Client: The target is ribonuclease III from Lactobacillales: MKEGQKRKGMESMDSQFLEKLQENFNIVFHDVSLLDQAFTHSSYVNEHRQLQLSDNERLEFLGDAVLELLVSRFLYSQYPDVPEGTLTKLRAAIVKEDSLAAFARECHFDRYIALGKGEERSGGRERVALLCDLFESFLGALYLDQGLEKSEAFLKQVVYPKVLSGAFFT

The starting minibinder is: ELSEEERRRRREERARIQAEFEEKEEELAEEFEEAMRRIIEIEREGGDAEEKRRRMREIKEEWLRRVDEVFRDFARRMREAQ

The two are predicted to dock like this:
């Protein structure tokens, strides 16, 4: 069974992944090239320089900003009686590297990122930092494609239920 | 215990604070979009990549500080109107 690996490039995104995004999250990208870019690691670009691909680093940067805004809005409106210092610590725990990597795995995003052969062999598909970046790059792509409201709807499905369950409180 | 009139007055005050906060949230959303436009413009400029990243981080951090300020004020006022 050919799982967790896919070809990257302008001509294809795994149709199974597109179906999963629709079925699980009600997301259909208007510009699939943004999704392709979000799932293209720099190691893949380095091994395929003749294709002139863009890696996901710029989308990661945007996704980090989107995530910080939406989680802050959620926490302060959801927990008005909680001290501000406690909310700051809670936000940090939610957006911490290992937390975002776990969310990426729960969404099965690790299956679809394009990695260079060296990165794949060294365990990149399981690497916490890489998966954290992947979650953020997806969110950045979603924001550019469909705006802040759709980005928030995604977090309401994936992230906020875990917060409401008390998983991040200490 | 609080009278029914006092409980109603506190509910009305909290509702007012909430409405003011929602207006502030709309302002923050507009500022976010402007901050993102500025960041994208910097990305497109020629020049040193490290300096561009520094400028983009500064915009993001400044905006986050403003978000925290608005939300802290809301949380404080809601606690005081409990």
């Amino acid at each position: 069974m050919k799982e967790g690996q896919k070809r990257k490039g302008m001509e294809s995104m795994d149709s199974q992944f597109l179906e999963k995004l629709q079925e699980n999250f009600n997301i259909v990208f208007h510009d699939v090239s943004l999704l392709d870019q979000a799932f293209t690691h720099s190691s893949y670009v380095n091994e395929h320089r003749q294709l002139q691909l863009s890696d996901n680093e710029r989308l990661e940067f945007l996704g980090d900003a989107v995530l910080e805004l939406l989680v802050s809005r959620f926490l302060y409106s959801q927990y008005p009686d909680v001290p501000e210092g406690t909310l700051t610590k809670l936000r940090a725990a939610i957006v911490k590297e290992d937390s975002l990597a776990a969310f990426a795995r729960e969404c099965h995003f690790d299956r679809y990122i394009a990695l260079g052969k060296g990165e794949e062999r060294s365990g990149g598909r399981e690497r916490v930092a890489l998966l954290c970046d992947l979650f953020e790059s997806f969110l950045g792509a979603l924001y550019l494609d469909q705006g802040l409201e759709k980005s928030e709807a995604f977090l309401k499905q994936v992230v906020y239920p875990k917060v409401l369950s008390g998983a991040f409180f200490t | 215990e609080l009278s029914e009139e006092e409980r109603r007055r506190r509910r009305e005050e909290r509702a007012r604070i909430q409405a003011e906060f929602e207006e502030k949230e709309e302002e923050l959303a507009e500022e976010f979009e402007e901050a993102m436009r500025r960041i994208i413009e910097i990305e497109r400029e020629g020049g040193d990549a490290e300096e561009k990243r520094r400028r983009m981080r500064e915009i993001k951090e400044e905006w986050l500080r403003r978000v925290d300020e608005v939300f802290r004020d809301f949380a404080r006022r809601m606690r005081e109107a409990q």

Consultant: All the structures and binding effects here are computed predictions, with no laboratory measurement behind them.

Client: What does R53Q do in the first round?

Consultant: The score is essentially unchanged. The binder's Arg53, in helix 2, only grazes target Glu57, and glutamine finds no lasting partner, so there seems little to lose. The starting design remains the running best.

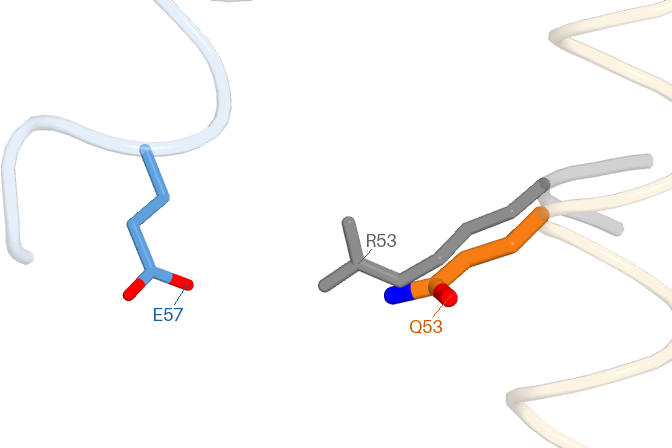
R53Q beside target Glu57, with the old side chain gray, the new one orange and target residues blue. Only one of the repeated predictions is pictured each time, with dashes for its possible hydrogen bonds; the discussion ignores those that don't recur across predictions.

Client: And F32L, in helix 1?

Consultant: It performs about equally in silico and is not kept. The binder's Phe32 rests against target Ala65, Val66 and Tyr143, whereas leucine meets Leu62 and Tyr143. Binder Ile40 gains contact with target Arg58, while binder Glu33 loses its hydrogen bond to Tyr143. This largely hydrophobic patch appears to accept either side chain.

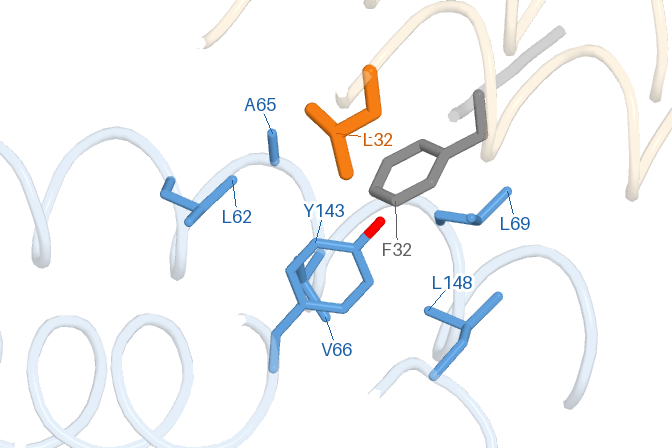
F32L with target Leu62, Ala65, Val66, Leu69, Tyr143 and Leu148.

Client: How does F71L fare?

Consultant: It ties with the running best by the score, so phenylalanine stays. The binder's Phe71, in helix 2, lies against target Ser72, Arg73 and Tyr76. The leucine variant cannot be placed reliably, so whether it keeps those contacts is unknown.

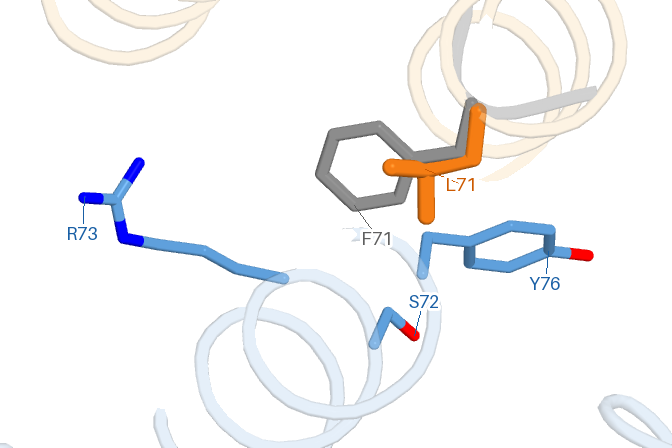
F71L laid onto the earlier design's pose, with target Ser72, Arg73 and Tyr76.

Client: What about a negative charge, with R53D?

Consultant: The modelled interaction holds level, and the replacement is dropped. Aspartate makes no stable contact where the binder's arginine brushed target Glu57. Since positive, neutral and negative residues fare alike, this position probably contributes little in the starting design.

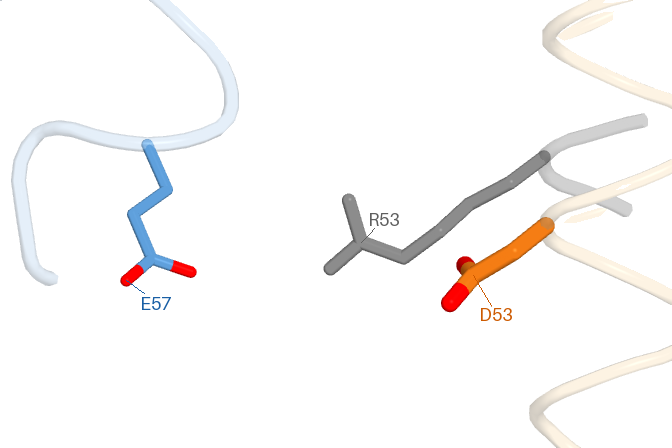
R53D near target Glu57.

Client: What happens with E33G?

Consultant: The modelled interface deteriorates. The binder's Glu33 hydrogen-bonds to target Tyr143, and with glycine the pose becomes uncertain. That bond also disappears with F32L at no apparent cost, so glycine's tendency to loosen a helix may be the better explanation. Glu33 stays.

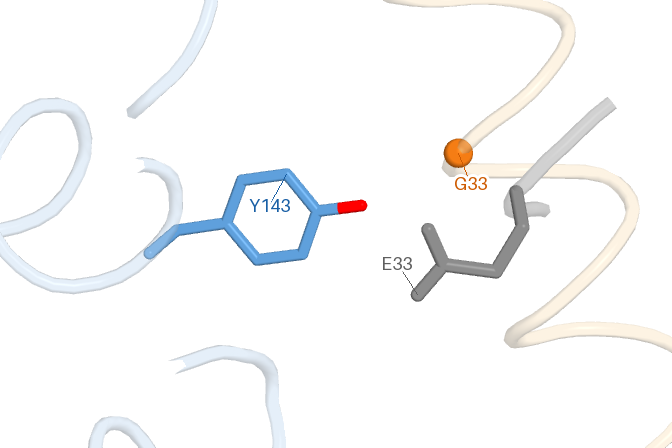
E33G beside target Tyr143.

Client: And E43W, further along helix 1?

Consultant: Predicted binding is about the same, so the starting design stands. The binder's Glu43 lies against target Arg58 and forms a salt bridge with it; tryptophan keeps only the packing. The pose shifts, separating binder Phe71 from target Ser72 and breaking the links from binder Glu25 and Glu33 to target Arg73 and Tyr143. A broad ring against arginine might offset these losses.

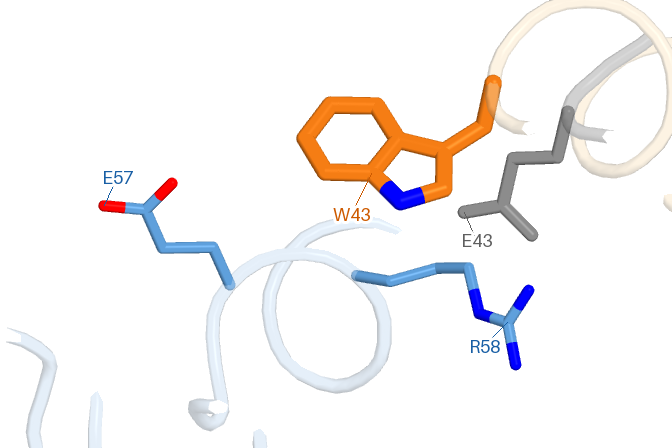
E43W with target Glu57 and Arg58.

Client: What comes of the pair F32L/W63F?

Consultant: It outperforms the starting design in silico and becomes the running best. Binder Leu32 touches target Val66 and Tyr143, and in helix 2, Phe63 sits on target Ala65, where Trp63 lay on Leu69. Binder Leu28 now covers Leu69, and binder Arg53 and Lys60 pack against target Glu57 and Asp64, though binder Ile39 leaves target Phe61. As F32L alone is neutral, the smaller ring at 63 probably makes the difference, perhaps with help from Leu32.

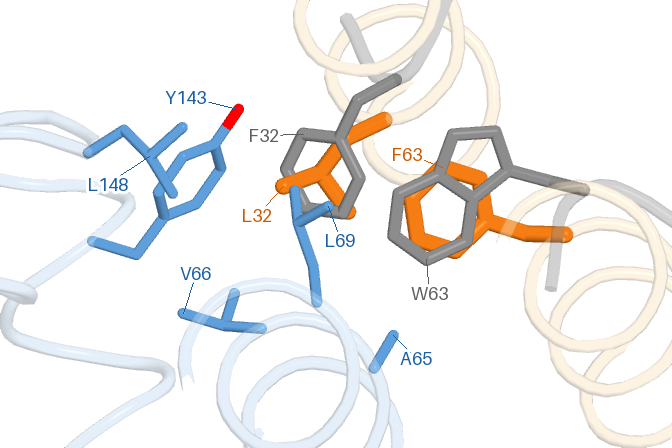
F32L/W63F with target Ala65, Val66, Leu69, Tyr143 and Leu148.

Client: Where does K60E lead?

Consultant: The modelled interaction gets far weaker, and the replacement is discarded. The binder's Lys60, in helix 2, lies against target Phe61 and forms a salt bridge with target Asp64. Glutamate yields no dependable pose, plausibly because it turns that attraction into repulsion.

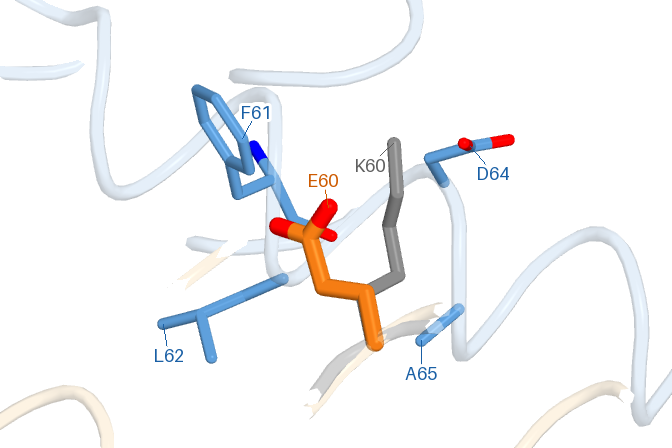
K60E laid onto the earlier design's pose, with target Phe61, Leu62, Asp64 and Ala65.

Client: And the charge reversal E25R?

Consultant: It is inferior by the score and is set aside. The binder's Glu25, in helix 1, makes a salt bridge with target Arg73. The variant's placement is uncertain, but two arginines facing each other would be expected to repel.

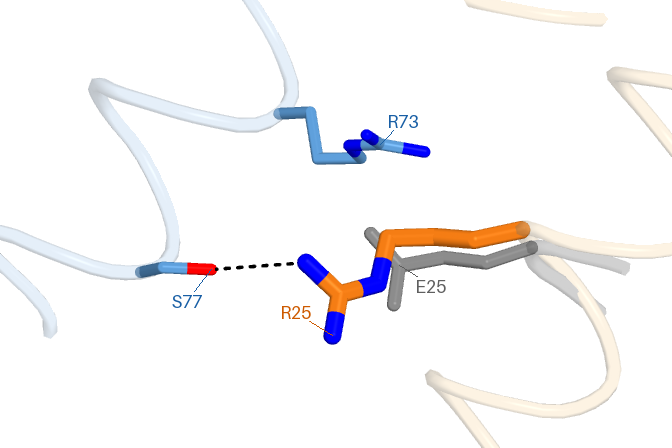
E25R with target Arg73 and Ser77.

Client: How about E43I?

Consultant: That is predicted to diminish binding, so glutamate stays. In the running best, binder Glu43 packs against target Arg58, while the isoleucine variant has no trustworthy pose. Charge alone is an unlikely explanation, since tryptophan is tolerated in the starting design. Isoleucine's short, branched shape may follow the arginine less well.

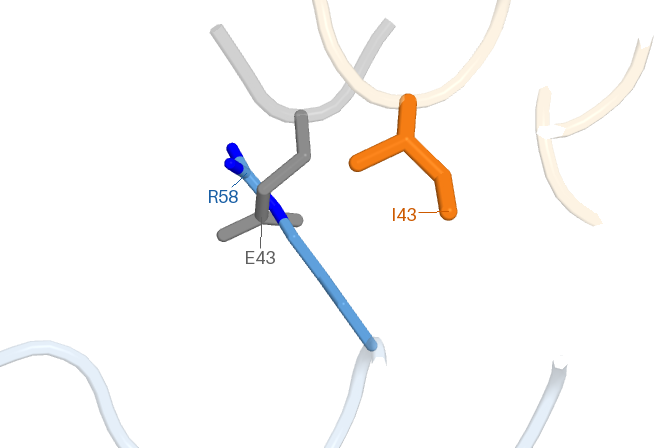
E43I beside target Arg58.

Client: What does F71I give?

Consultant: It underperforms in silico and is not adopted. Binder Phe71 spans target Leu69, Ser72, Arg73 and Tyr76, but isoleucine reaches only Ser72 and Tyr76. Binder Ile39 regains target Phe61, and binder Arg53 leaves target Glu57. Given the earlier tie with leucine, the trouble may be isoleucine's branching next to the backbone more than the missing ring.

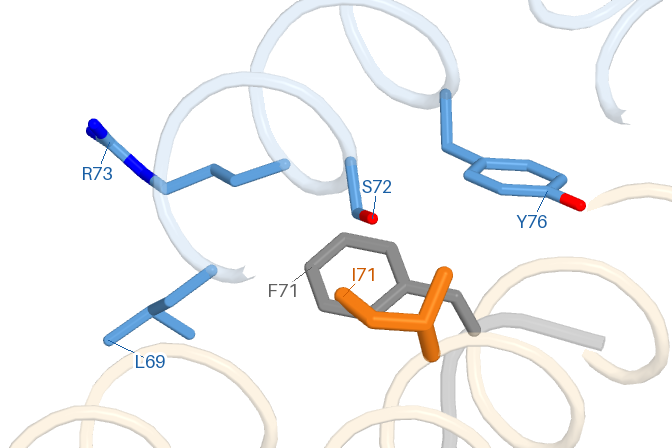
F71I with target Leu69, Ser72, Arg73 and Tyr76.

Client: What does this round show for E25D?

Consultant: The modelled interface improves greatly, making this the running best. The binder's Asp25 forms the same salt bridge with target Arg73 as Glu25, so the contacts do not explain the size of the gain. Possibly the shorter acid holds the pairing with less flexibility.

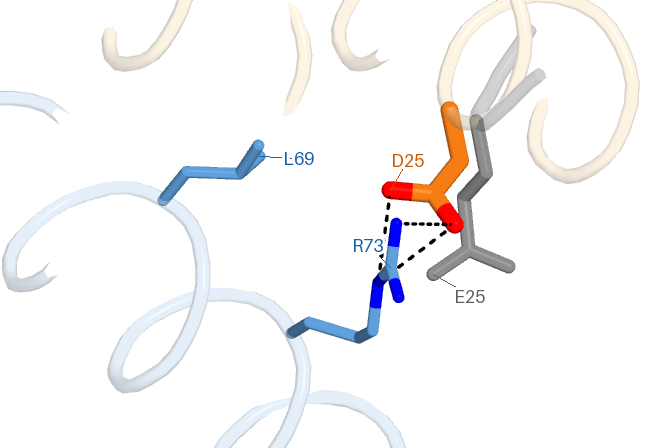
E25D with target Leu69 and Arg73.

Client: And going back to tryptophan with F63W?

Consultant: The variant is far inferior by the score, so Phe63 is retained. Both rings touch target Ala65 and Leu69, but their neighbours change. With tryptophan, binder Leu32 loses target Val66, binder Arg53 loses target Glu57, and binder Lys60 shifts its packing from target Asp64 to Ala65. The bulkier ring seems to keep the surrounding side chains from settling.

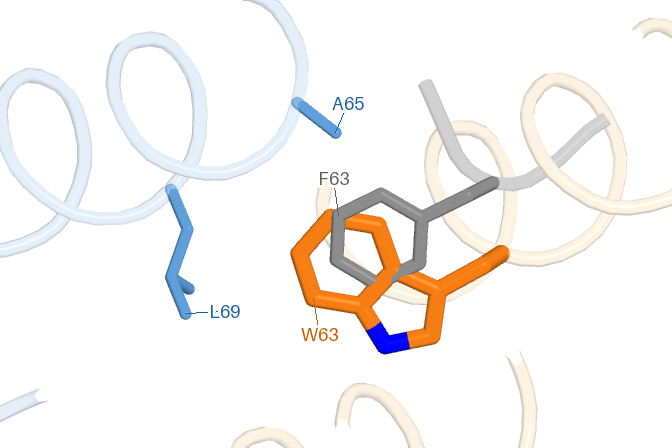
F63W with target Ala65 and Leu69.

Client: What about R79Q, near the end of helix 2?

Consultant: It is predicted to boost binding and is carried forward. The binder's Arg79 skims target Glu84, while glutamine lightly brushes the target's loop at Asp81, Val82 and Pro83. Such faint contacts offer no clear reason for the gain.

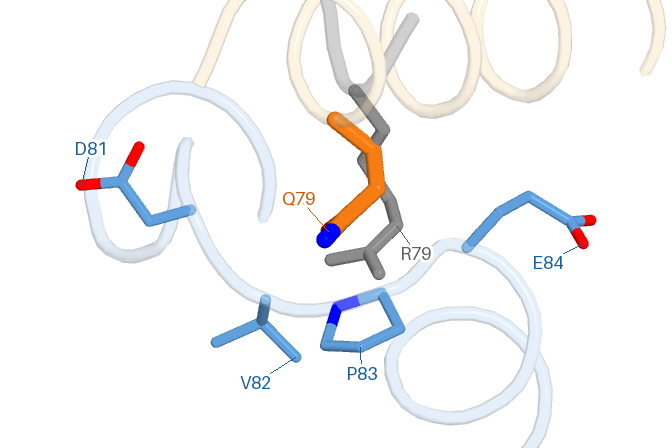
R79Q with target Asp81, Val82, Pro83 and Glu84.

Client: How does L64K turn out?

Consultant: The modelled interaction gets stronger, giving a new running best. The binder's Leu64 lies against target Glu68; lysine keeps that contact and adds a salt bridge to target Asp64. A positive charge likely suits this acidic patch better than plain hydrocarbon. Binder Val67 also reaches target Glu68, and binder Glu33 gains a backbone hydrogen bond with target Tyr143, although binder Glu61 comes close to the like-charged target Asp64.

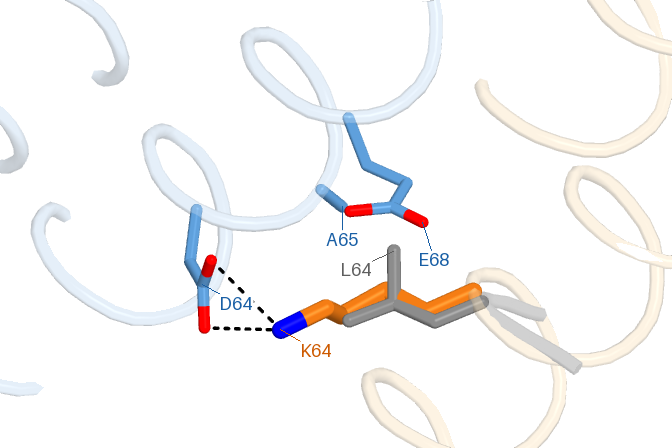
L64K with target Asp64, Ala65 and Glu68.

Client: Which design is best overall?

Consultant: The one carrying E25D/F32L/W63F/L64K/R79Q, which far outperforms the start in silico and has a confidently predicted interface.

Its sequence is: ELSEEERRRRREERARIQAEFEEKDEELAEELEEAMRRIIEIEREGGDAEEKRRRMREIKEEFKRRVDEVFRDFARRMQEAQ

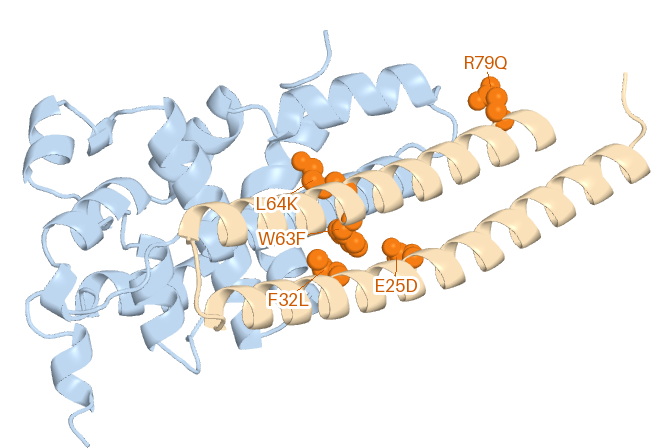
The whole final complex, with the target pale blue, the binder pale orange and side chains that differ from the start as orange spheres.

Client: So what does this target want from a binder?

Consultant: The predictions favor a hydrophobic centre flanked by matched charges. Binder Leu28, Leu32, Met36, Phe63 and Val67 cover target Leu62, Ala65, Val66, Leu69 and Tyr143. Position 63 prefers phenylalanine to tryptophan, while 32 accepts leucine or phenylalanine. Binder Phe71 extends the packing to target Arg73 and Tyr76.

Around that centre, they favor lysines at binder positions 60 and 64 facing target Asp64, an acid at 25, preferably aspartate, facing target Arg73, and glutamate at 43 against target Arg58. Glutamine does better than arginine at binder position 79, for unclear reasons. The final model also pairs binder Arg14, Arg53 and Asp68 with target Asp81, Glu57 and Arg91, but the value of those salt bridges is untested.

The binder replacements to avoid, as modelled, are charge reversals at 25 and 60, glycine at 33, isoleucine at 43 or 71, and tryptophan at 63.